# Fitting a helical minibinder to a Knr4/Smi1-like protein

The target is a Knr4/Smi1-like domain-containing protein from Streptomyces, and the sequence used here may cover just one domain of it. Its binding site combines short helical stretches, bearing acidic and aromatic side chains, with loops that offer arginines and exposed backbone.

Target sequence: MAGAWARIEEWLEQHAPRSYRMLPPPAPEAGIREVEQELDLTVPPGLKAFYRLHNGTGHPGDFGWTPEPETGLPSQGQETAWLLPRKHGIPPVQHLPYWDEGPHTIGRPDDPMVRYLAFAATDRSGLYGLFTDCTPGPGYGRIGTFEEAGIPKLGVWPSFADYLIEVADALYENRGVEYADGHQDTKVPGLVDQALVWDGPAHPRDPEWTRFA

The starting design is a 71-residue minibinder with three helices: MLTYREARVTIAKMDDEDYEQVQAIRREYKEARMEALDRGSHPGLDAAYQYAKRRKYALAGRVAEEMARRQ

Modelled complex:
Amino acid sequence: MAGAWARIEEWLEQHAPRSYRMLPPPAPEAGIREVEQELDLTVPPGLKAFYRLHNGTGHPGDFGWTPEPETGLPSQGQETAWLLPRKHGIPPVQHLPYWDEGPHTIGRPDDPMVRYLAFAATDRSGLYGLFTDCTPGPGYGRIGTFEEAGIPKLGVWPSFADYLIEVADALYENRGVEYADGHQDTKVPGLVDQALVWDGPAHPRDPEWTRFA
Amino acid sequence: MLTYREARVTIAKMDDEDYEQVQAIRREYKEARMEALDRGSHPGLDAAYQYAKRRKYALAGRVAEEMARRQ
């Protein structure tokens, strides 16, 4: 697994240097343990290893703290924080409890011992994103997607490592990520001011966005 | 007071009427969380989280007692 994130980081250093420069330092080990204690779960090894390299993909202000400098309003986050497909960002590990139960908003799991950990979202609200299954057993560590008004989709990738392998492959192949059902995402790698942003070339959300060439 | 794990087990097993109360707490938390984020207030964010947690634990505790009495 030394490979998947290292490949992503090399791509960022070469092609999206603002994204590379803004990667946070490692999470404190105590922060990881505090989240595990607060949520009564064990963070899967791949995600924990990522946090030991970087405390998320952006700084606390990108996930809702820093006021907008010109207006005094909180920032929606920098493009650099939202560098994963579909503009997902991974918050500092200490922030994870505030997104707790995101995957449980609609419908209950059949198994009362199910433990889902939301670890990435498309914005600071935490209403749409990725979760990892922390339930002990054969499904431990699998990645799913959740949304505010839908039943969470389980088992989209077998692990965080497999998710990162697909992200890396999509970057180097200049395509959207492929989901387990074979569908390829229409959001593809691109740049906004030297930062990686995944967007739709037909209707980009940012007029400064340029598809990676 | 239930542990976090005991509360989650109770929530998964409670009837739909009781579960709707958990969902109401979740909706109110999400609103309070957004208000705190809009203000840039970490203490407000943490307060909203802790309040929602206390409410869910209290509800789960009452439901667990009711389930035990019906046994």

Every structure and outcome here is a computational prediction, and none comes from an assay. In each round, a script makes one substitution in the template, the best design so far, and the variant is compared with that template.

## Helices 1 and 3

Round 1 tries Y49R in the binder's helix 3. The tyrosine hydrogen-bonds to target E38 and rests against E38, P97 and Y98. Predicted binding is sharply reduced, and the model finds no reliable placement for the variant. Arginine could in principle pair with E38, but it probably cannot replace a flat ring lying against a proline and another tyrosine.

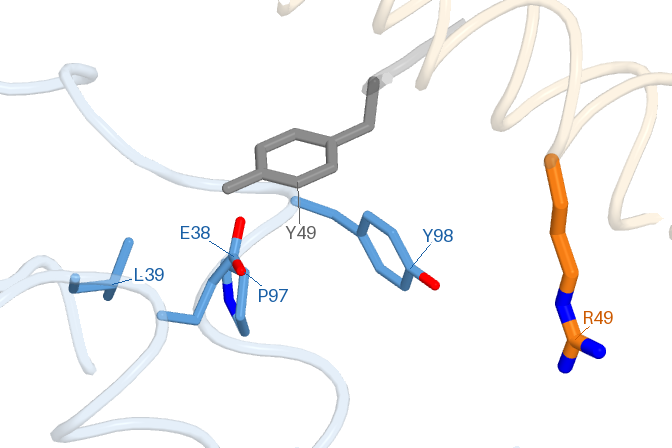
Y49R overlaid on the template's pose near target E38, P97 and Y98, with the old side chain in gray, the new one in orange and target residues in blue. The close-ups each come from a single predicted structure, whose polar contacts are dashed; the text follows the consensus of the predictions, so the two can differ.

Round 2 makes R8A in helix 1. This binder arginine hydrogen-bonds to the backbone of target V114 and lies against R115, despite their matching charges. The variant is far less likely to bind, by the model, and has no dependable pose. Any relief from charge repulsion seems to be outweighed by losing the backbone hydrogen bond.

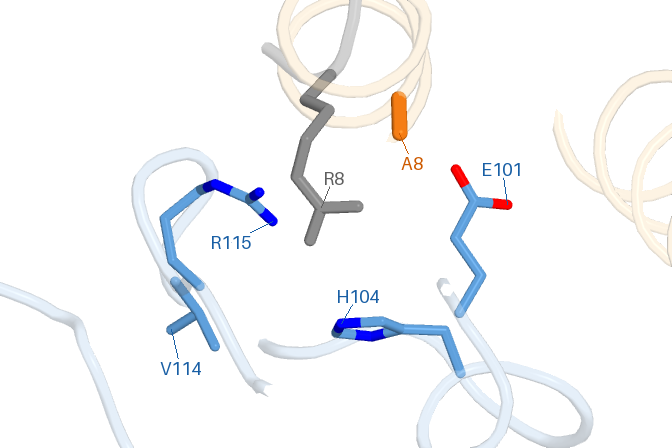
R8A overlaid on the template's pose, with target H104, V114 and R115.

## Helix 2 beside target S125

Round 3 brings R33K to helix 2, where the arginine hydrogen-bonds to the backbones of target Y98 and S125. Predicted binding is improved, and R33K joins the template. Lysine keeps only the bond to S125, while binder K30 gains a salt bridge with target E148. Elsewhere, binder R8 stops packing against target R115, and binder R26 against target E101. The slimmer side chain may let the helix settle into a position that suits the new salt bridge.

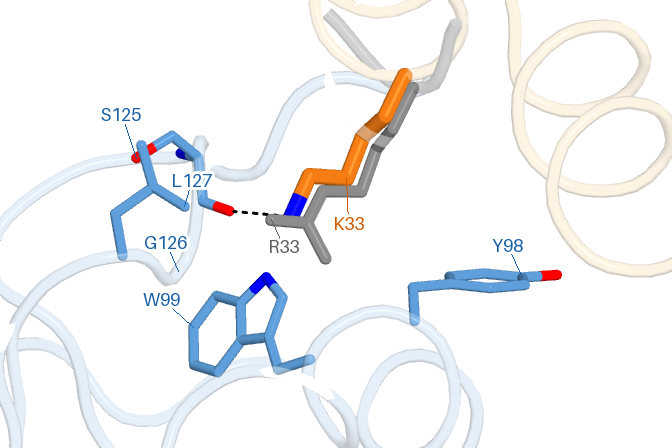
R33K with target Y98, S125 and L127.

Round 4 swaps that lysine, with its bond to the S125 backbone, for methionine: K33M. By the model, this design is less likely to bind. Methionine only grazes target Y98, S125 and L127, although binder R26 regains its packing on E101. The two side chains are similar in length, so the likely difference is lysine's charged, hydrogen-bonding tip. K33 stays.

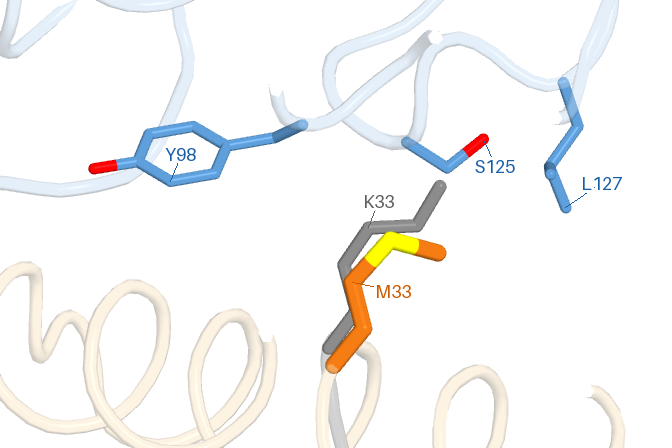
K33M with target Y98, S125 and L127.

## The margins of the interface

In round 5 the substitution is I11Q, at a helix 1 residue that only brushes target R108. Predicted binding falls steeply, and the complex becomes uncertain. So faint a contact does not explain the result. The isoleucine may instead support the binder's own fold.

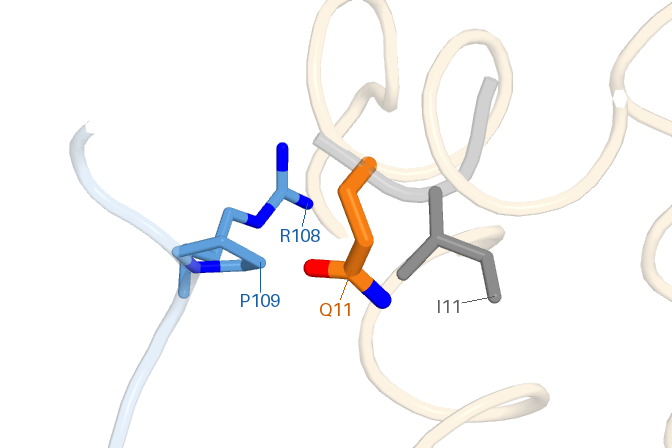
I11Q overlaid on the template's pose near target R108 and P109.

Round 6 tests K13M at the end of helix 1, where the lysine also just skims target R108. The model rates the variant much less likely to bind. Methionine makes no lasting contact with the target, and the contacts offer no clear reason for such a large drop.

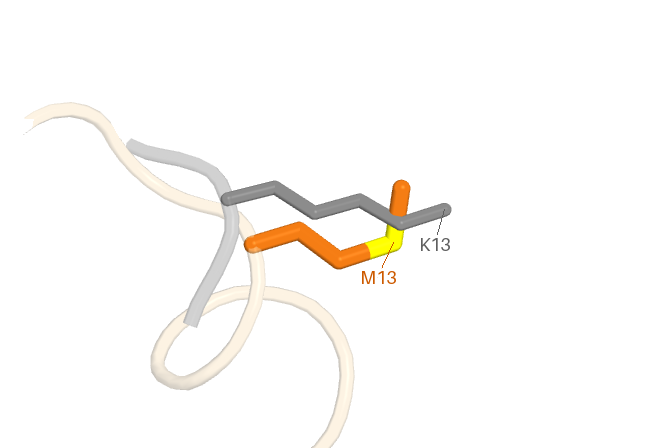
K13M, with no target residue close enough to be drawn.

Round 7 moves to the binder's loop between helices 2 and 3 with G40K. The glycine lightly touches target G64 and T66. Here predicted binding is greatly reduced, with no trustworthy pose. Glycine can adopt backbone angles that other residues find costly, and this turn may depend on that freedom.

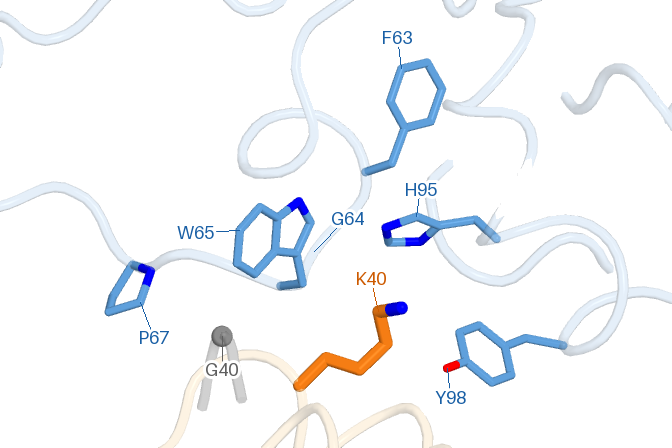
G40K overlaid on the template's pose near target F63, G64 and W65.

## Helix 2 opposite target E101

Round 8 introduces R26Q. The binder's arginine forms a salt bridge with target E101 and leans on T105. With glutamine, the design is far less likely to bind, by the model, which cannot place it with confidence. Glutamine can still donate hydrogen bonds, but it is shorter and neutral, suggesting that reach or charge matters here.

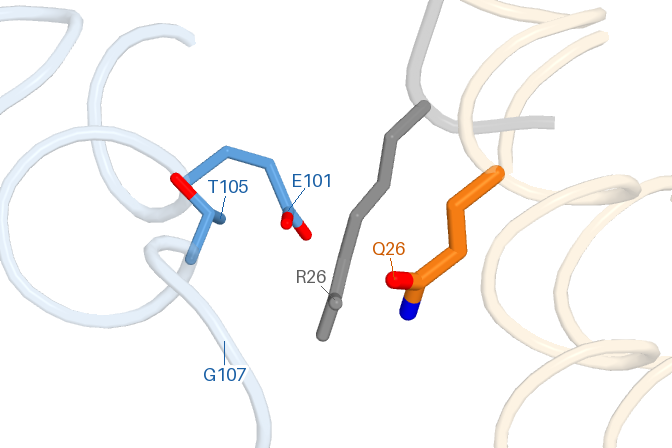
R26Q overlaid on the template's pose, with target E101, T105 and G107.

Round 9 replaces the same arginine, and its contacts with E101 and T105, through R26I. Predicted binding drops heavily, and no convincing complex emerges. A branched hydrocarbon might pack near the threonine, but it offers nothing to the glutamate's negative charge.

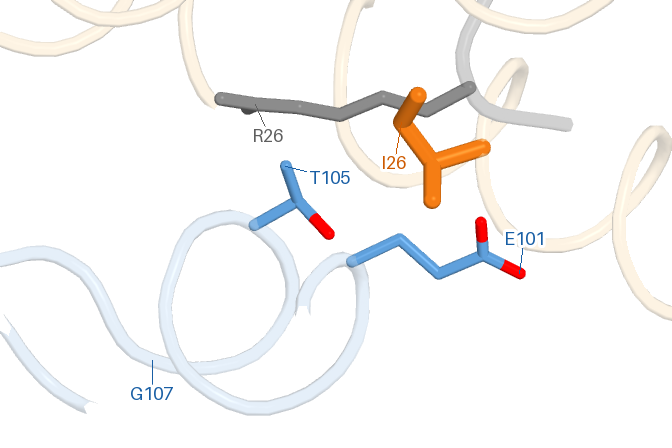
R26I with target E101, T105 and G107.

## Helix 1 and the approach to helix 3

Round 10 makes R8Y. In the current template, binder R8 packs against target H104 and hydrogen-bonds to the backbones of P112 and V114, still close to R115. The outcome is a large reduction in predicted binding, with the pose left in doubt. Tyrosine supplies bulk, but its rigid ring and hydroxyl probably cannot reproduce arginine's bonds to the loop's carbonyls.

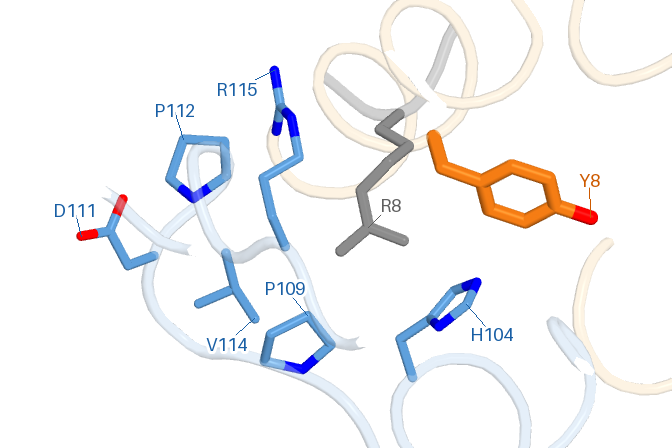
R8Y with target H104, P112, V114 and R115.

Round 11 tries L45E, changing a helix 3 leucine that sits against target Y98. By the model, binding becomes much less likely, and the variant has no settled position. Pressing a carboxylate onto an aromatic ring would cost it favorable contact with water while removing a hydrophobic patch.

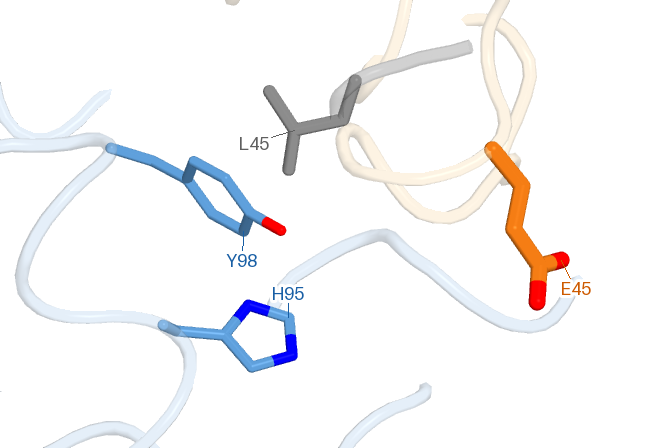
L45E overlaid on the template's pose beside target H95 and Y98.

Round 12 tests Y4R near the start of helix 1. The tyrosine packs against target D40 and R115 and hydrogen-bonds to D100 and R115. Predicted binding is strongly reduced, leaving no reliable pose. The nearby aspartates might welcome an arginine, but R115 would repel it, and the ring's packing would be lost.

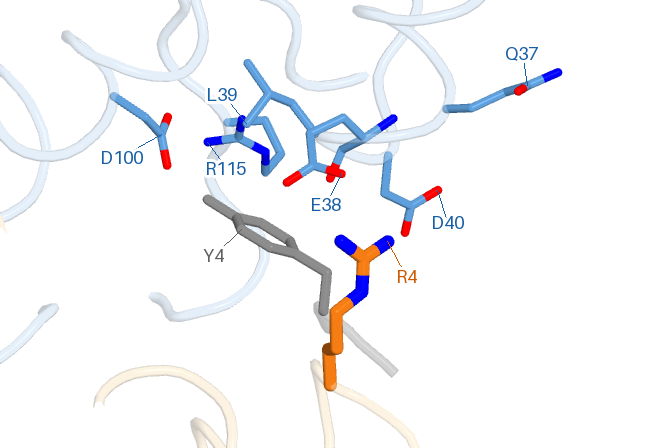
Y4R overlaid on the template's pose among target D40, D100 and R115.

Round 13 makes V9L, where the binder's valine rests on target P112. This variant is far less likely to bind, by the model, and its placement is uncertain. Both side chains are hydrophobic, so shape is the likelier cause: the longer leucine may hold helix 1 away from the proline.

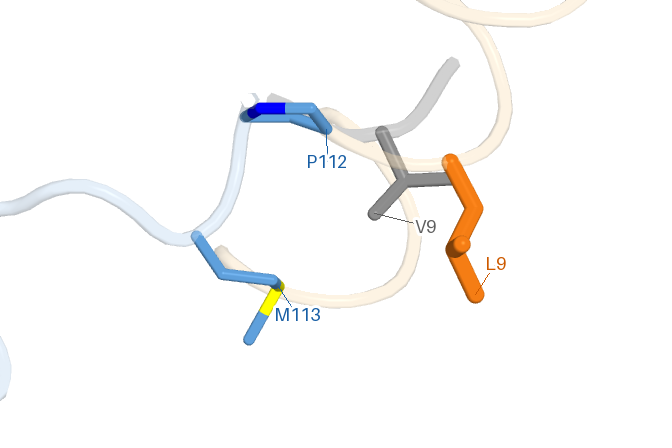
V9L overlaid on the template's pose beside target P112 and M113.

Round 14 places S41R in the binder loop leading into helix 3. The serine has no consistent contact with the target. Predicted binding declines sharply, and the model cannot settle on a complex. No lost contact accounts for this, though a large, charged side chain could disturb the turn or crowd the target.

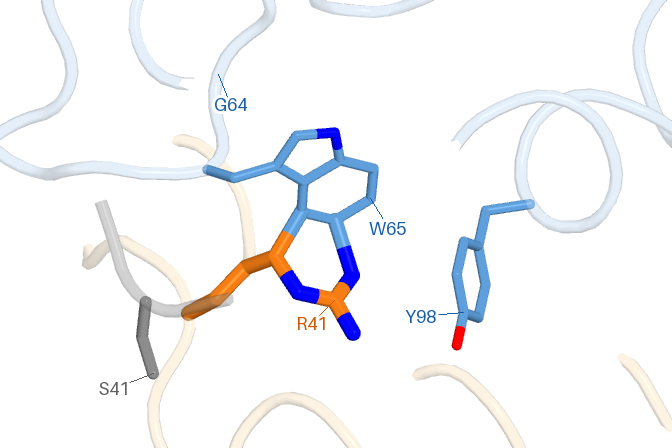
S41R near target G64, W65 and Y98.

Round 15 returns to binder R8, with its packing on target H104 and bonds to the P112 and V114 backbones, for R8V. The model makes this design much less likely to bind and gives it no dependable pose. Small, aromatic and branched replacements have now fared alike, which points to a need for arginine's long reach and hydrogen-bonding head.

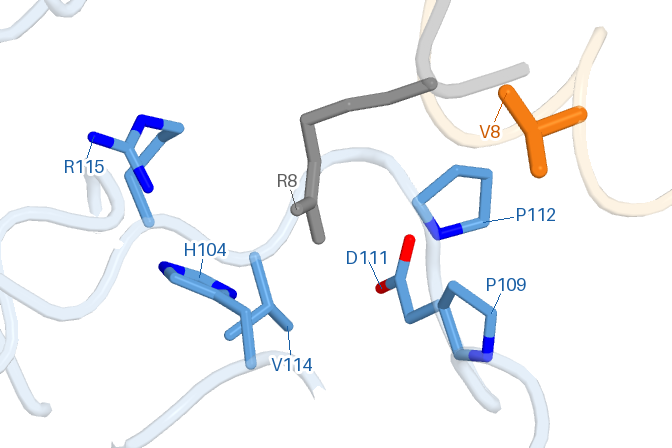
R8V overlaid on the template's pose, with target H104, P112 and V114.

## Around target Y98 and E101

Round 16 uses R26A to trim the binder arginine that pairs with target E101 and touches T105. Predicted binding is greatly reduced, again without a credible pose. Alanine suits a helix and is unlikely to clash, so the missing salt bridge is the simplest explanation, one that also fits glutamine and isoleucine.

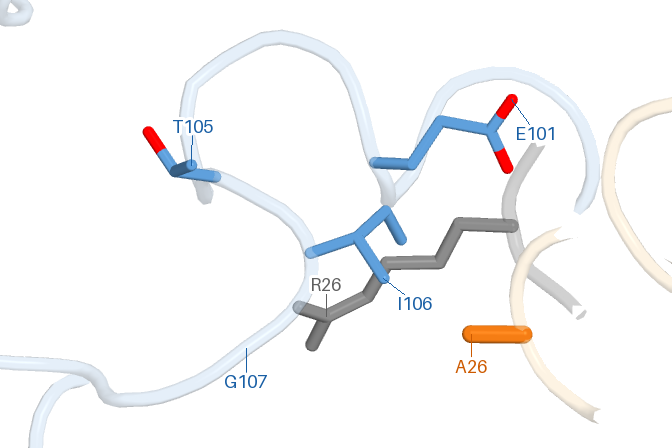
R26A with target E101, T105 and I106.

Round 17 tries Y29W in helix 2. The tyrosine hydrogen-bonds to the backbone of target Y98 and packs against E101. By the model, the variant is far less likely to bind, and its position is unresolved. Tryptophan remains aromatic, but it is wider and holds its hydrogen-bond donor in a different place, probably out of line with that backbone.

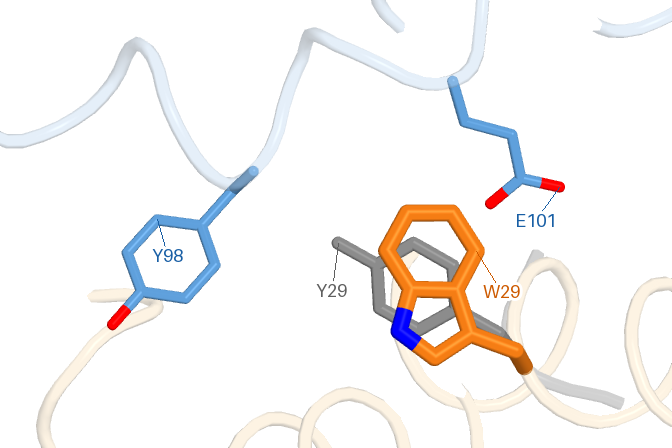
Y29W with target Y98 and E101.

Round 18 makes K56R in helix 3, where the lysine forms a salt bridge with target E101. Predicted binding is improved, and R56 is carried forward. Arginine preserves the salt bridge, binder R26 packs against E101 again, and binder L37 loses its contact with target G64. The broad guanidinium group may hold the glutamate in a more favorable geometry, though the contacts alone do not establish this.

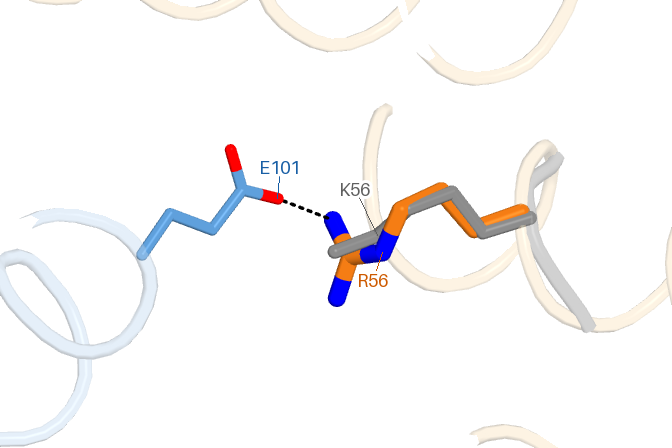
K56R with target E101.

## What this target wants from a binder

The best design overall carries R33K and K56R. It is far more likely to bind than the starting design, by the model, and its interface is predicted with confidence.

Final sequence: MLTYREARVTIAKMDDEDYEQVQAIRREYKEAKMEALDRGSHPGLDAAYQYAKRRRYALAGRVAEEMARRQ

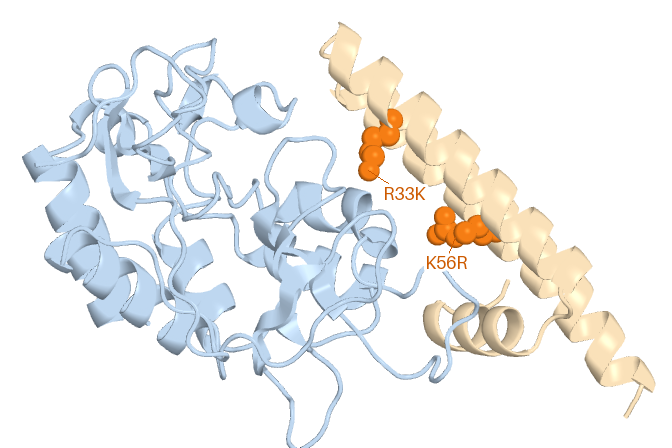
The final complex, with the target in pale blue, the binder in pale orange and the side chains changed from the start as orange spheres.

The predictions favor positive charge around target E101, supplied by arginines at binder positions 26 and 56. They also favor well-placed hydrogen bonds to the target's backbone: binder R8 to V114, Y29 to Y98, and K33 to S125, where lysine does better than arginine or methionine. Salt bridges from binder D16, K30 and K53 to target R108, E148 and E38, respectively, also feature in the modelled interface, though those binder positions were never varied.

Packing appears to call for specific shapes: tyrosine at binder position 4 near target D100 and R115, tyrosine at 49 against P97 and Y98, leucine at 45 on Y98, and a compact valine at 9 on P112.

The predictions argue against putting charges in place of those tyrosines or that leucine, neutralizing positions 8, 26 or 33, and enlarging V9 or Y29. They also favor keeping binder I11, K13, G40 and S41, where the substitutions tried sharply reduce predicted binding even though the original residues have little or no contact with the target.